The surface covered by this binder lay on a GNAT family acetyltransferase from Flavobacterium. It combined a stretch of aromatic and aliphatic side chains near the C-terminus, interspersed with acidic ones, and a neighbouring loop rich in lysine.

The target sequence: MPIELKKIDASELIPIRHLVLRDGRPIETCIFEGDTLSSTIHFGLFFEHELIGVASLYSSKNKKLSNADQYQLRGMAILPKYQQKGFGRRLLEHCENQLKTQSNRLLWFHAREKAVPFYKKLGYTILGDFFIIESIGPHVVMYKNLSSE

The starting binder, a nanobody of 124 residues: QVQLQESGGGLVQAGGSLRLSCAASEHDPSTTAVGWFRQAPGKEREFVAAIVLSNDKTYYADSVKGRFTISRDNAKRTQYLQMSSLKPEDTAVYYCAAQRVTRSGGQTTYDYYWGQGTQVTVSS

Predicted structure:
């Protein structure tokens, strides 16, 4: 049964964001600023017709990065029983391919400390030092310049 | 302008202990966390430990968990790093840091004030 990667509506994100990213918190915390903007793109990863992972791309600049054309990845989540099986890489690669329609485009995000090795293997570079996001823990900015074909 | 001053570094045998201190010159209400980073020769600066000022929650790099303890004394504007069971790979310049958070244009920015650093050398 093949993996399907496709655009989804913001409402479809909520159950997975809640379970993986906001467990034990009000469902409202699963709604991110900018989720309904026309510039925002949401992706779902389906395995055997079940939605098992999500990620979102926002047109958003990090002030410490000079590229004029930037997207921020947020809300990347894979259901626990499907983690560490390569699905996160597949979803991230799909997000990158969607963005490769322009030269000098940059994808960046706040990476959790424990995920830094994963992103480094995928070609992402650390920018600056680690910082603490309250109640979540240490993060660092990581980025990749998406050279288009 | 907040200035940070580290002290307590030095030479210690493997398995030994050191306590680092970091004093802030003044209070800065924008500071949300204080912590420690380290940099060994030829390597990038890496996170060691932090404590969140609003609730005293602590975070540690995996390489130091169970061996290092961060704490603070708010009345003295001082934070501490108690280092135990030291290893040669802990050899580095240790930097005290105070994290600031700035919100502008809907974006949150994280920056640090940095101390000058204090050398810790762990001999085998």
């Amino acid at each position: 049964m093949p993996i399907e990667l496709k655009k989804i509506d913001a409402s479809e994100l909520i159950p997975i964001r809640h379970l993986v990213l906001r467990d034990g918190r009000p469902i409202e915390t699963c709604i991110f600023e900018g989720d309904t903007l026309s510039s925002t793109i949401h992706f779902g990863l389906f395995f055997e017709h079940e939605l098992i992972g999500v990620a979102s791309l926002y047109s958003s600049k990090n002030k410490k990065l000079s590229n004029a054309d930037q997207y921020q990845l947020r809300g990347m989540a894979i259901l626990p029983k499907y983690q560490q099986k390569g699905f996160g890489r597949r979803l991230l690669e799909h997000c990158e391919n969607q963005l490769k329609t322009q030269s000098n485009r940059l994808l960046w995000f706040h990476a959790r400390e424990k995920a830094v090795p994963f992103y480094k293997k995928l070609g992402y570079t650390i920018l600056g030092d680690f910082f603490i996001i309250e109640s979540i823990g240490p993060h660092v900015v990581m980025y990749k310049n998406l050279s288009s074909e | 302008q907040v200035q940070l001053q580290e002290s307590g570094g030095g030479l210690v045998q493997a398995g030994g202990s050191l306590r680092l201190s970091c004093a802030a010159s003044e209070h800065d209400p924008s500071t949300t966390a204080v912590g420690w980073f380290r940099q060994a020769p030829g390597k990038e600066r890496e996170f060691v430990a932090a404590i969140v000022l609003s609730n005293d929650k602590t975070y540690y790099a995996d390489s130091v968990k169970g061996r290092f303890t961060i704490s603070r004394d708010n009345a003295k504007r001082t934070q501490y790093l108690q280092m135990s069971s030291l290893k040669p790979e802990d050899t580095a310049v240790y930097y005290c840091a105070a994290q600031r958070v700035t919100r502008s244009g809907g974006q949150t920015t994280y920056d640090y004030y940095w101390g000058q650093g204090t050398q810790v050398t762990v001999s085998s």

Residues are numbered sequentially along each chain, not by an antibody scheme. All structures were computed, and the effect of each edit was inferred from the modelled interface, not measured. Each candidate was built on and compared with the best design so far, called the parent.

The first candidate carried Q99V+Q107Y, both in CDR3. Q99 had rested on target F131 and I132 and hydrogen-bonded to the I132 backbone, while Q107 had bonded to the backbone of target K61. Upon these edits, the complex was predicted to form far less readily. No reliable binding arrangement emerged. Losing either backbone bond might have been responsible, but this pair could not separate them.

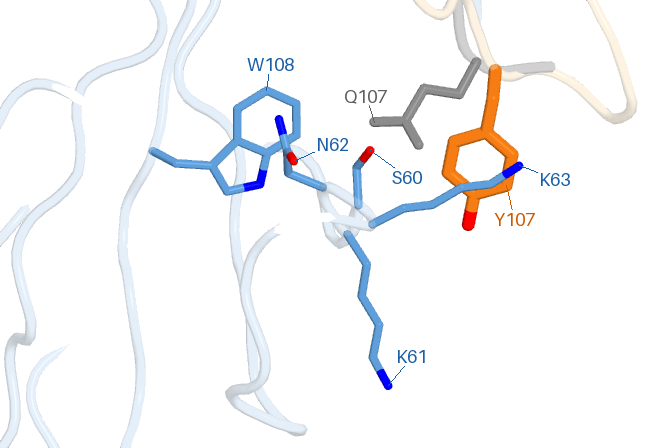
Q107Y beside target S60 to K63 and W108, with the old side chain gray, the new one orange and target residues blue. Throughout, dashed lines are the polar contacts of just the one model drawn; the description keeps to bonds found in a majority of the models.

Next came Y59L+Y110A. In CDR2, Y59 had lain against target I132, G137 and P138; in CDR3, Y110 had touched target F131 and bonded through its backbone to K64. After these edits, the predicted affinity was much lower. The model again found no convincing placement, perhaps because two broad aromatic surfaces had been removed at once.

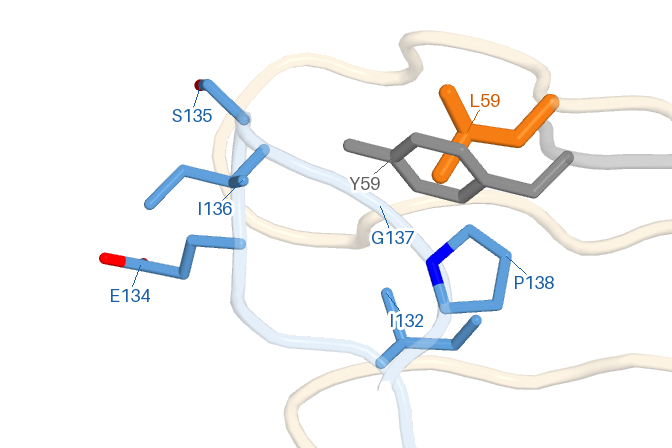
Y59L beside target I132 and E134 to P138.

Q99V was then tried alone, replacing the glutamine that contacted target F131 and I132. This variant was expected to leave the binder far less able to bind. With no dependable complex to inspect, the reason is an inference: valine is shorter, and its side chain cannot hydrogen-bond to a backbone. This edit could have accounted for the first candidate's result, leaving the effect of Q107Y unknown.

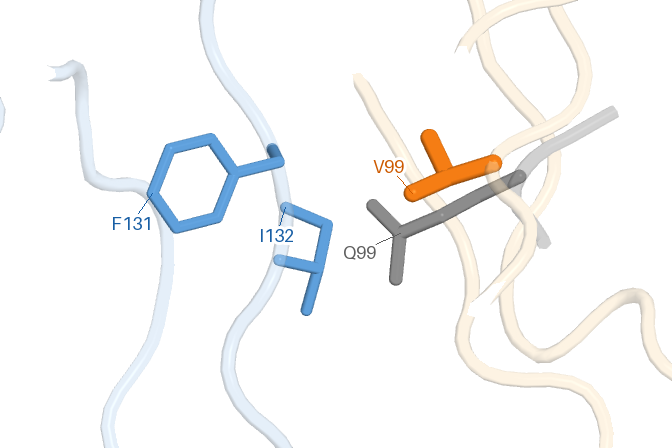
Q99V beside target F131 and I132.

Y59W changed the ring that sat on target I132, G137 and P138. It was predicted to strengthen binding. Tryptophan kept those contacts and also reached target I136, so its larger face probably covered more of this nonpolar patch. The candidate became the parent.

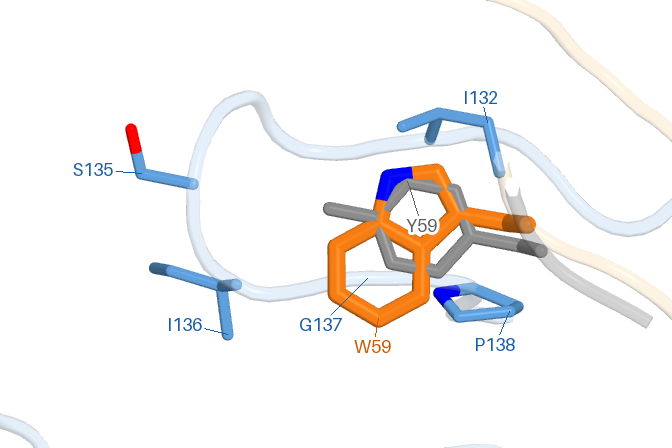
Y59W beside target I132 and S135 to P138.

V52E altered a CDR2 valine that had leaned on target E134. Upon this edit, the modelled complex formed more readily. The glutamate touched both I132 and E134 and hydrogen-bonded to the backbone of target S135, while binder A33 gained contact with I132. These additions apparently outweighed the cost of bringing two negative charges together. V52E was carried forward.

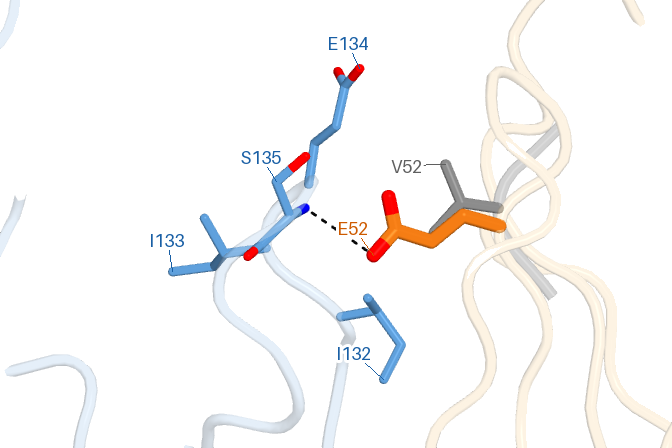
V52E beside target I132 to S135.

G106I+Y112H changed two CDR3 positions. G106 had only grazed target E33, whereas Y112 had lain on target F130 and F131 and bonded to the F130 backbone. After these edits, the computed affinity was higher. I106 settled against target E33 and S60, and H112 kept the backbone bond while touching target D129 and F131. Binder Q107 gained contacts with target S60 and W108, and binder Y110 with target H110. The loop seemed better seated, although neither edit could be credited alone. Both entered the parent.

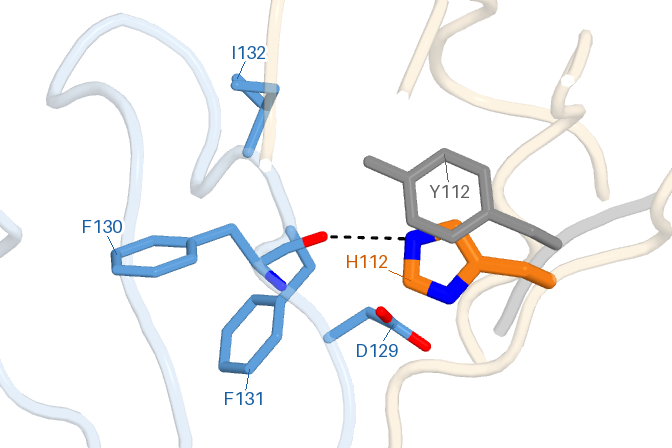
Y112H beside target D129 to I132.

In A50Y+S54N, both in CDR2, the alanine had touched target I132 and the serine had hydrogen-bonded to target E134. The variant was predicted to be less able to bind. Y50 still met I132, but N54 only brushed E134. Binder A33 and F47 lost I132, and binder F37 lost target F130, suggesting that the bulky tyrosine may have pushed its neighbours off the surface. The parent was kept.

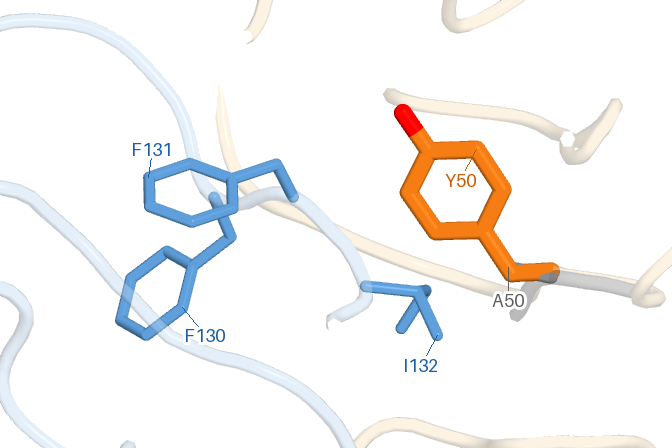
A50Y beside target F130 to I132.

E52K reversed the charge of the residue that touched target I132 and E134 and bonded to the S135 backbone. It was predicted to weaken binding greatly. Lysine did form a salt bridge with E134, but it lost I132 and the backbone bond, and binder S54 lost its bond to E134. Pairing opposite charges apparently could not replace that local fit.

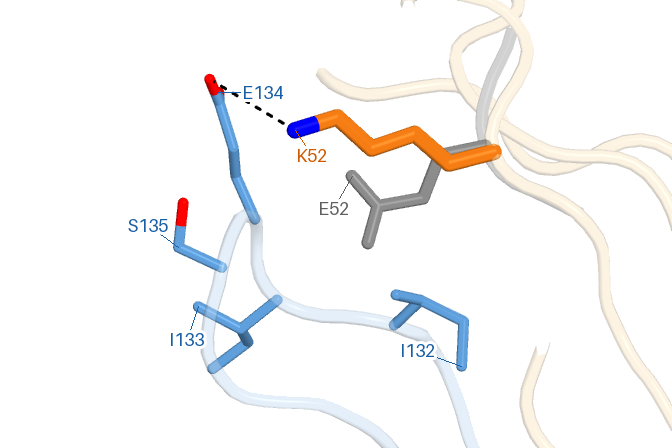
E52K beside target I132 to S135.

S54A+N55G replaced two CDR2 residues that had hydrogen-bonded to target E134 and S135, respectively. Upon these edits, the complex was expected to form about as readily. A54 scarcely reached E134, and G55 made no lasting contact. The two bonds seemed to add little, perhaps because water could satisfy these polar groups equally well. The parent stayed unchanged.

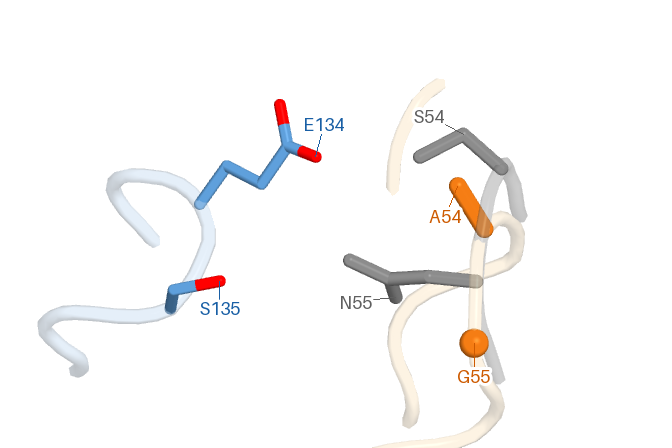
S54A+N55G beside target E134 and S135.

W59S replaced a ring that by then spanned target I132 and S135 through P138. After this edit, the predicted affinity was lower. Serine touched only P138, and a new bond from binder K57 to the S135 backbone did not compensate. Together with Y59W, this suggested that the position rewarded broad coverage.

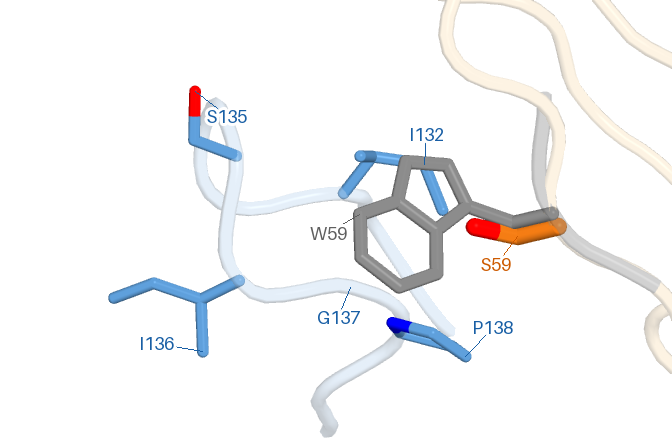
W59S beside target I132 and S135 to P138.

Y110S changed the binder tyrosine that lay on target H110, F131 and I133 and bonded through its backbone to K64. The variant was expected to be less able to bind. Serine retained the backbone bond and F131 but gave up H110 and I133, so the ring's reach probably mattered. Binder D111 also lost its salt bridge to target K64, and binder R103 came near the similarly charged target R74.

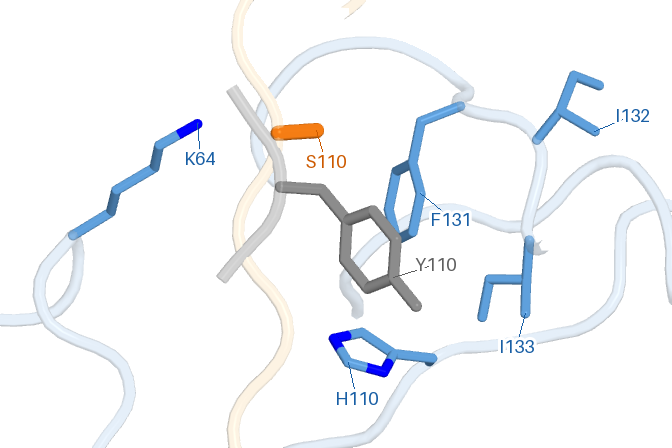
Binder Y110S beside target K64, H110 and F131 to I133.

Q99G+Y110F paired edits at the glutamine bonded to the target I132 backbone and the tyrosine covering target H110, F131 and I133. The combination was predicted to weaken binding greatly. G99 made no steady contact, F110 kept only F131, and the binder shifted, bringing its V101 and T102 onto the target strand while its A33 and F47 left I132. Loss of the glutamine was a plausible cause, given Q99V, but Y110F was never tested alone.

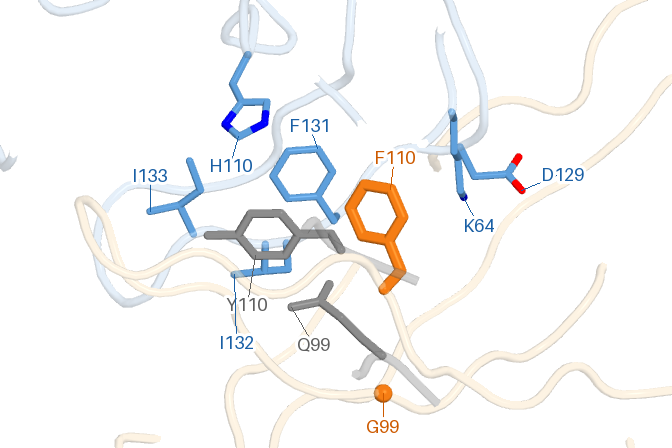
Q99G+Y110F beside target K64, H110, D129 and F131 to I133.

E52I put a hydrocarbon side chain in place of the glutamate that sat near target E134 and bonded to the S135 backbone. Upon this edit, the modelled complex formed less readily. Isoleucine still touched target I132 and E134 and removed the charge repulsion, but the backbone bond vanished, as did binder A33's contact with I132. Valine, lysine and isoleucine all lacked that bond, making it a likely source of glutamate's advantage.

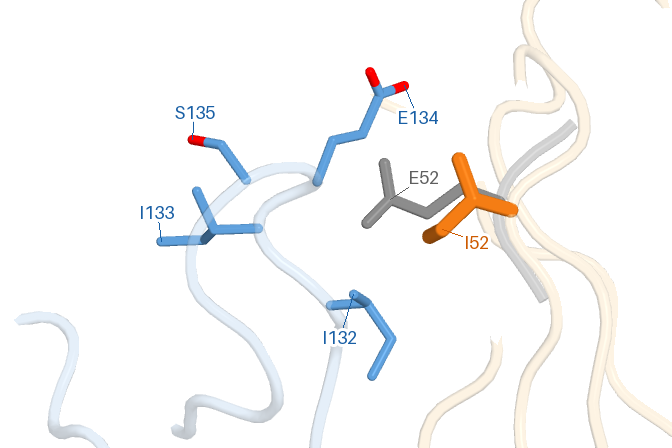
E52I beside target I132 to S135.

D111F replaced the CDR3 aspartate that formed a salt bridge with target K64. After this edit, the computed affinity was lower. Phenylalanine found target F131 and I132 instead, but extra contact with an already covered patch seemed a poor exchange for the charge pair.

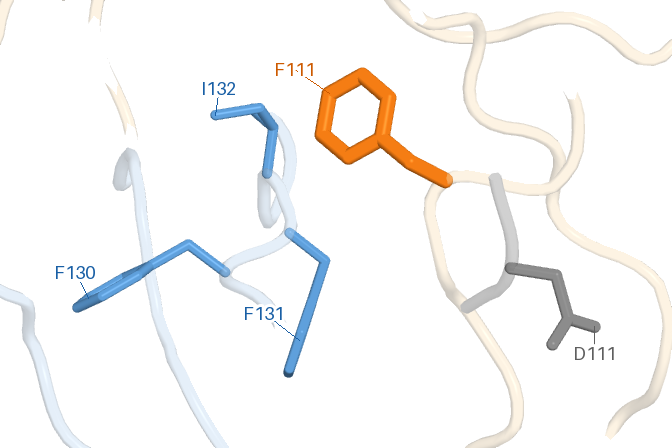
D111F beside target F130 to I132, with the old binder overlaid on the new pose.

S54F+K57A changed the serine bonded to target E134 and a CDR2 lysine that only skimmed target S135. The variant was predicted to be less able to bind. Neither new residue held a contact, and binder Q107 lost target S60 and W108. Since the serine's bond had seemed dispensable earlier, these contacts did not clearly explain the decline.

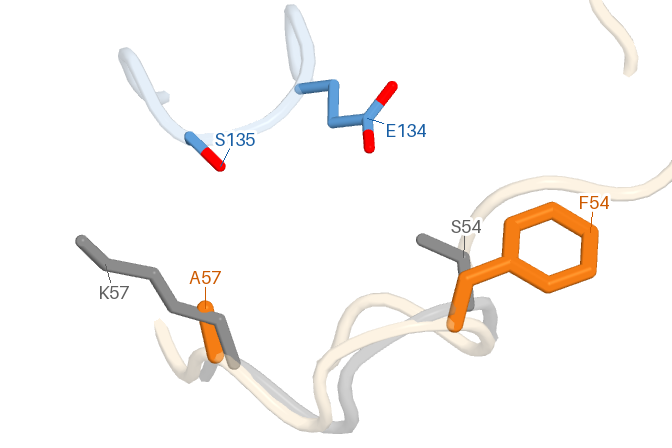
S54F+K57A beside target E134 and S135.

S54G+Q107N again altered the serine at target E134, along with the glutamine that bonded to target S60 and touched W108. The pair was predicted to leave binding essentially unchanged. G54 made no stable contact, N107 only grazed target S60 and K61, and binder D62 lost its salt bridge with target K114. These interactions appeared to be secondary, and the parent was retained.

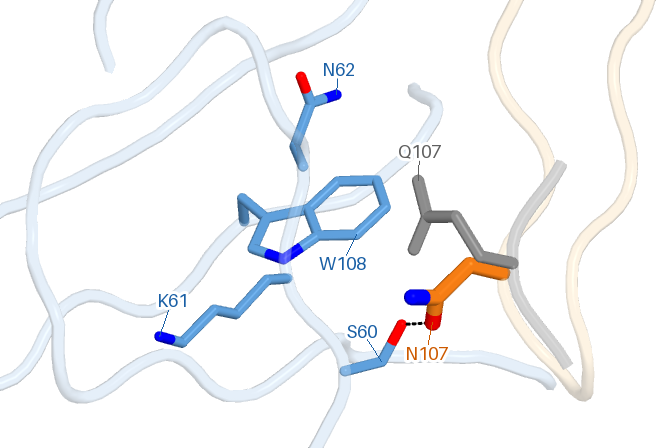
Q107N beside target S60 to N62 and W108.

The best design overall therefore carried V52E+Y59W+G106I+Y112H. It had a confidently modelled interface and was predicted to bind far better than the starting nanobody.

Its sequence: QVQLQESGGGLVQAGGSLRLSCAASEHDPSTTAVGWFRQAPGKEREFVAAIELSNDKTWYADSVKGRFTISRDNAKRTQYLQMSSLKPEDTAVYYCAAQRVTRSGIQTTYDHYWGQGTQVTVSS

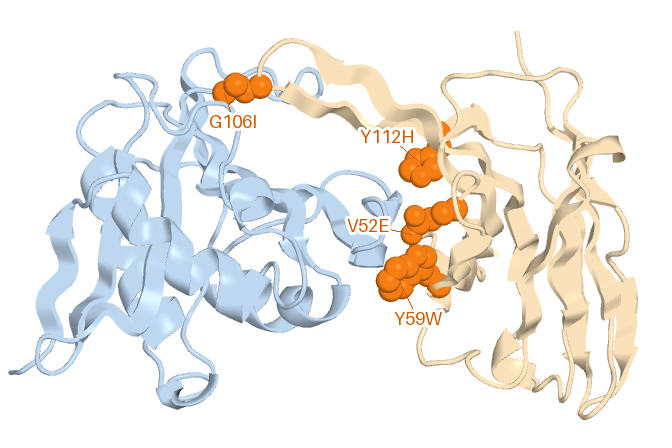
The final complex, with the target pale blue, the binder pale orange and the side chains that differ from the start shown as orange spheres.

The predictions favored a binder that covered target D129 through P138 and hydrogen-bonded to its backbone. On the binder, that meant glutamine at 99 to bond with target I132, glutamate at 52 to bond with target S135, tryptophan at 59 over target I136 to P138, tyrosine at 110 across target H110, F131 and I133, and aspartate at 111 to pair with target K64. Isoleucine at 106 and histidine at 112 were favored as a pair. Binder framework residues F37, R45, F47 and W114 also lined the interface but were never varied.

Small residues were tolerated at binder positions 54 and 55, as was asparagine at 107, in the combinations tried. The predictions argued against shortening the side chains at 59, 99 or 110, trading the charge at 111 for a ring and, less certainly, adding bulk at 50. They also cautioned against choosing by charge alone: at binder position 52, the residue that bonded to the target backbone fared best, even with target E134 close by.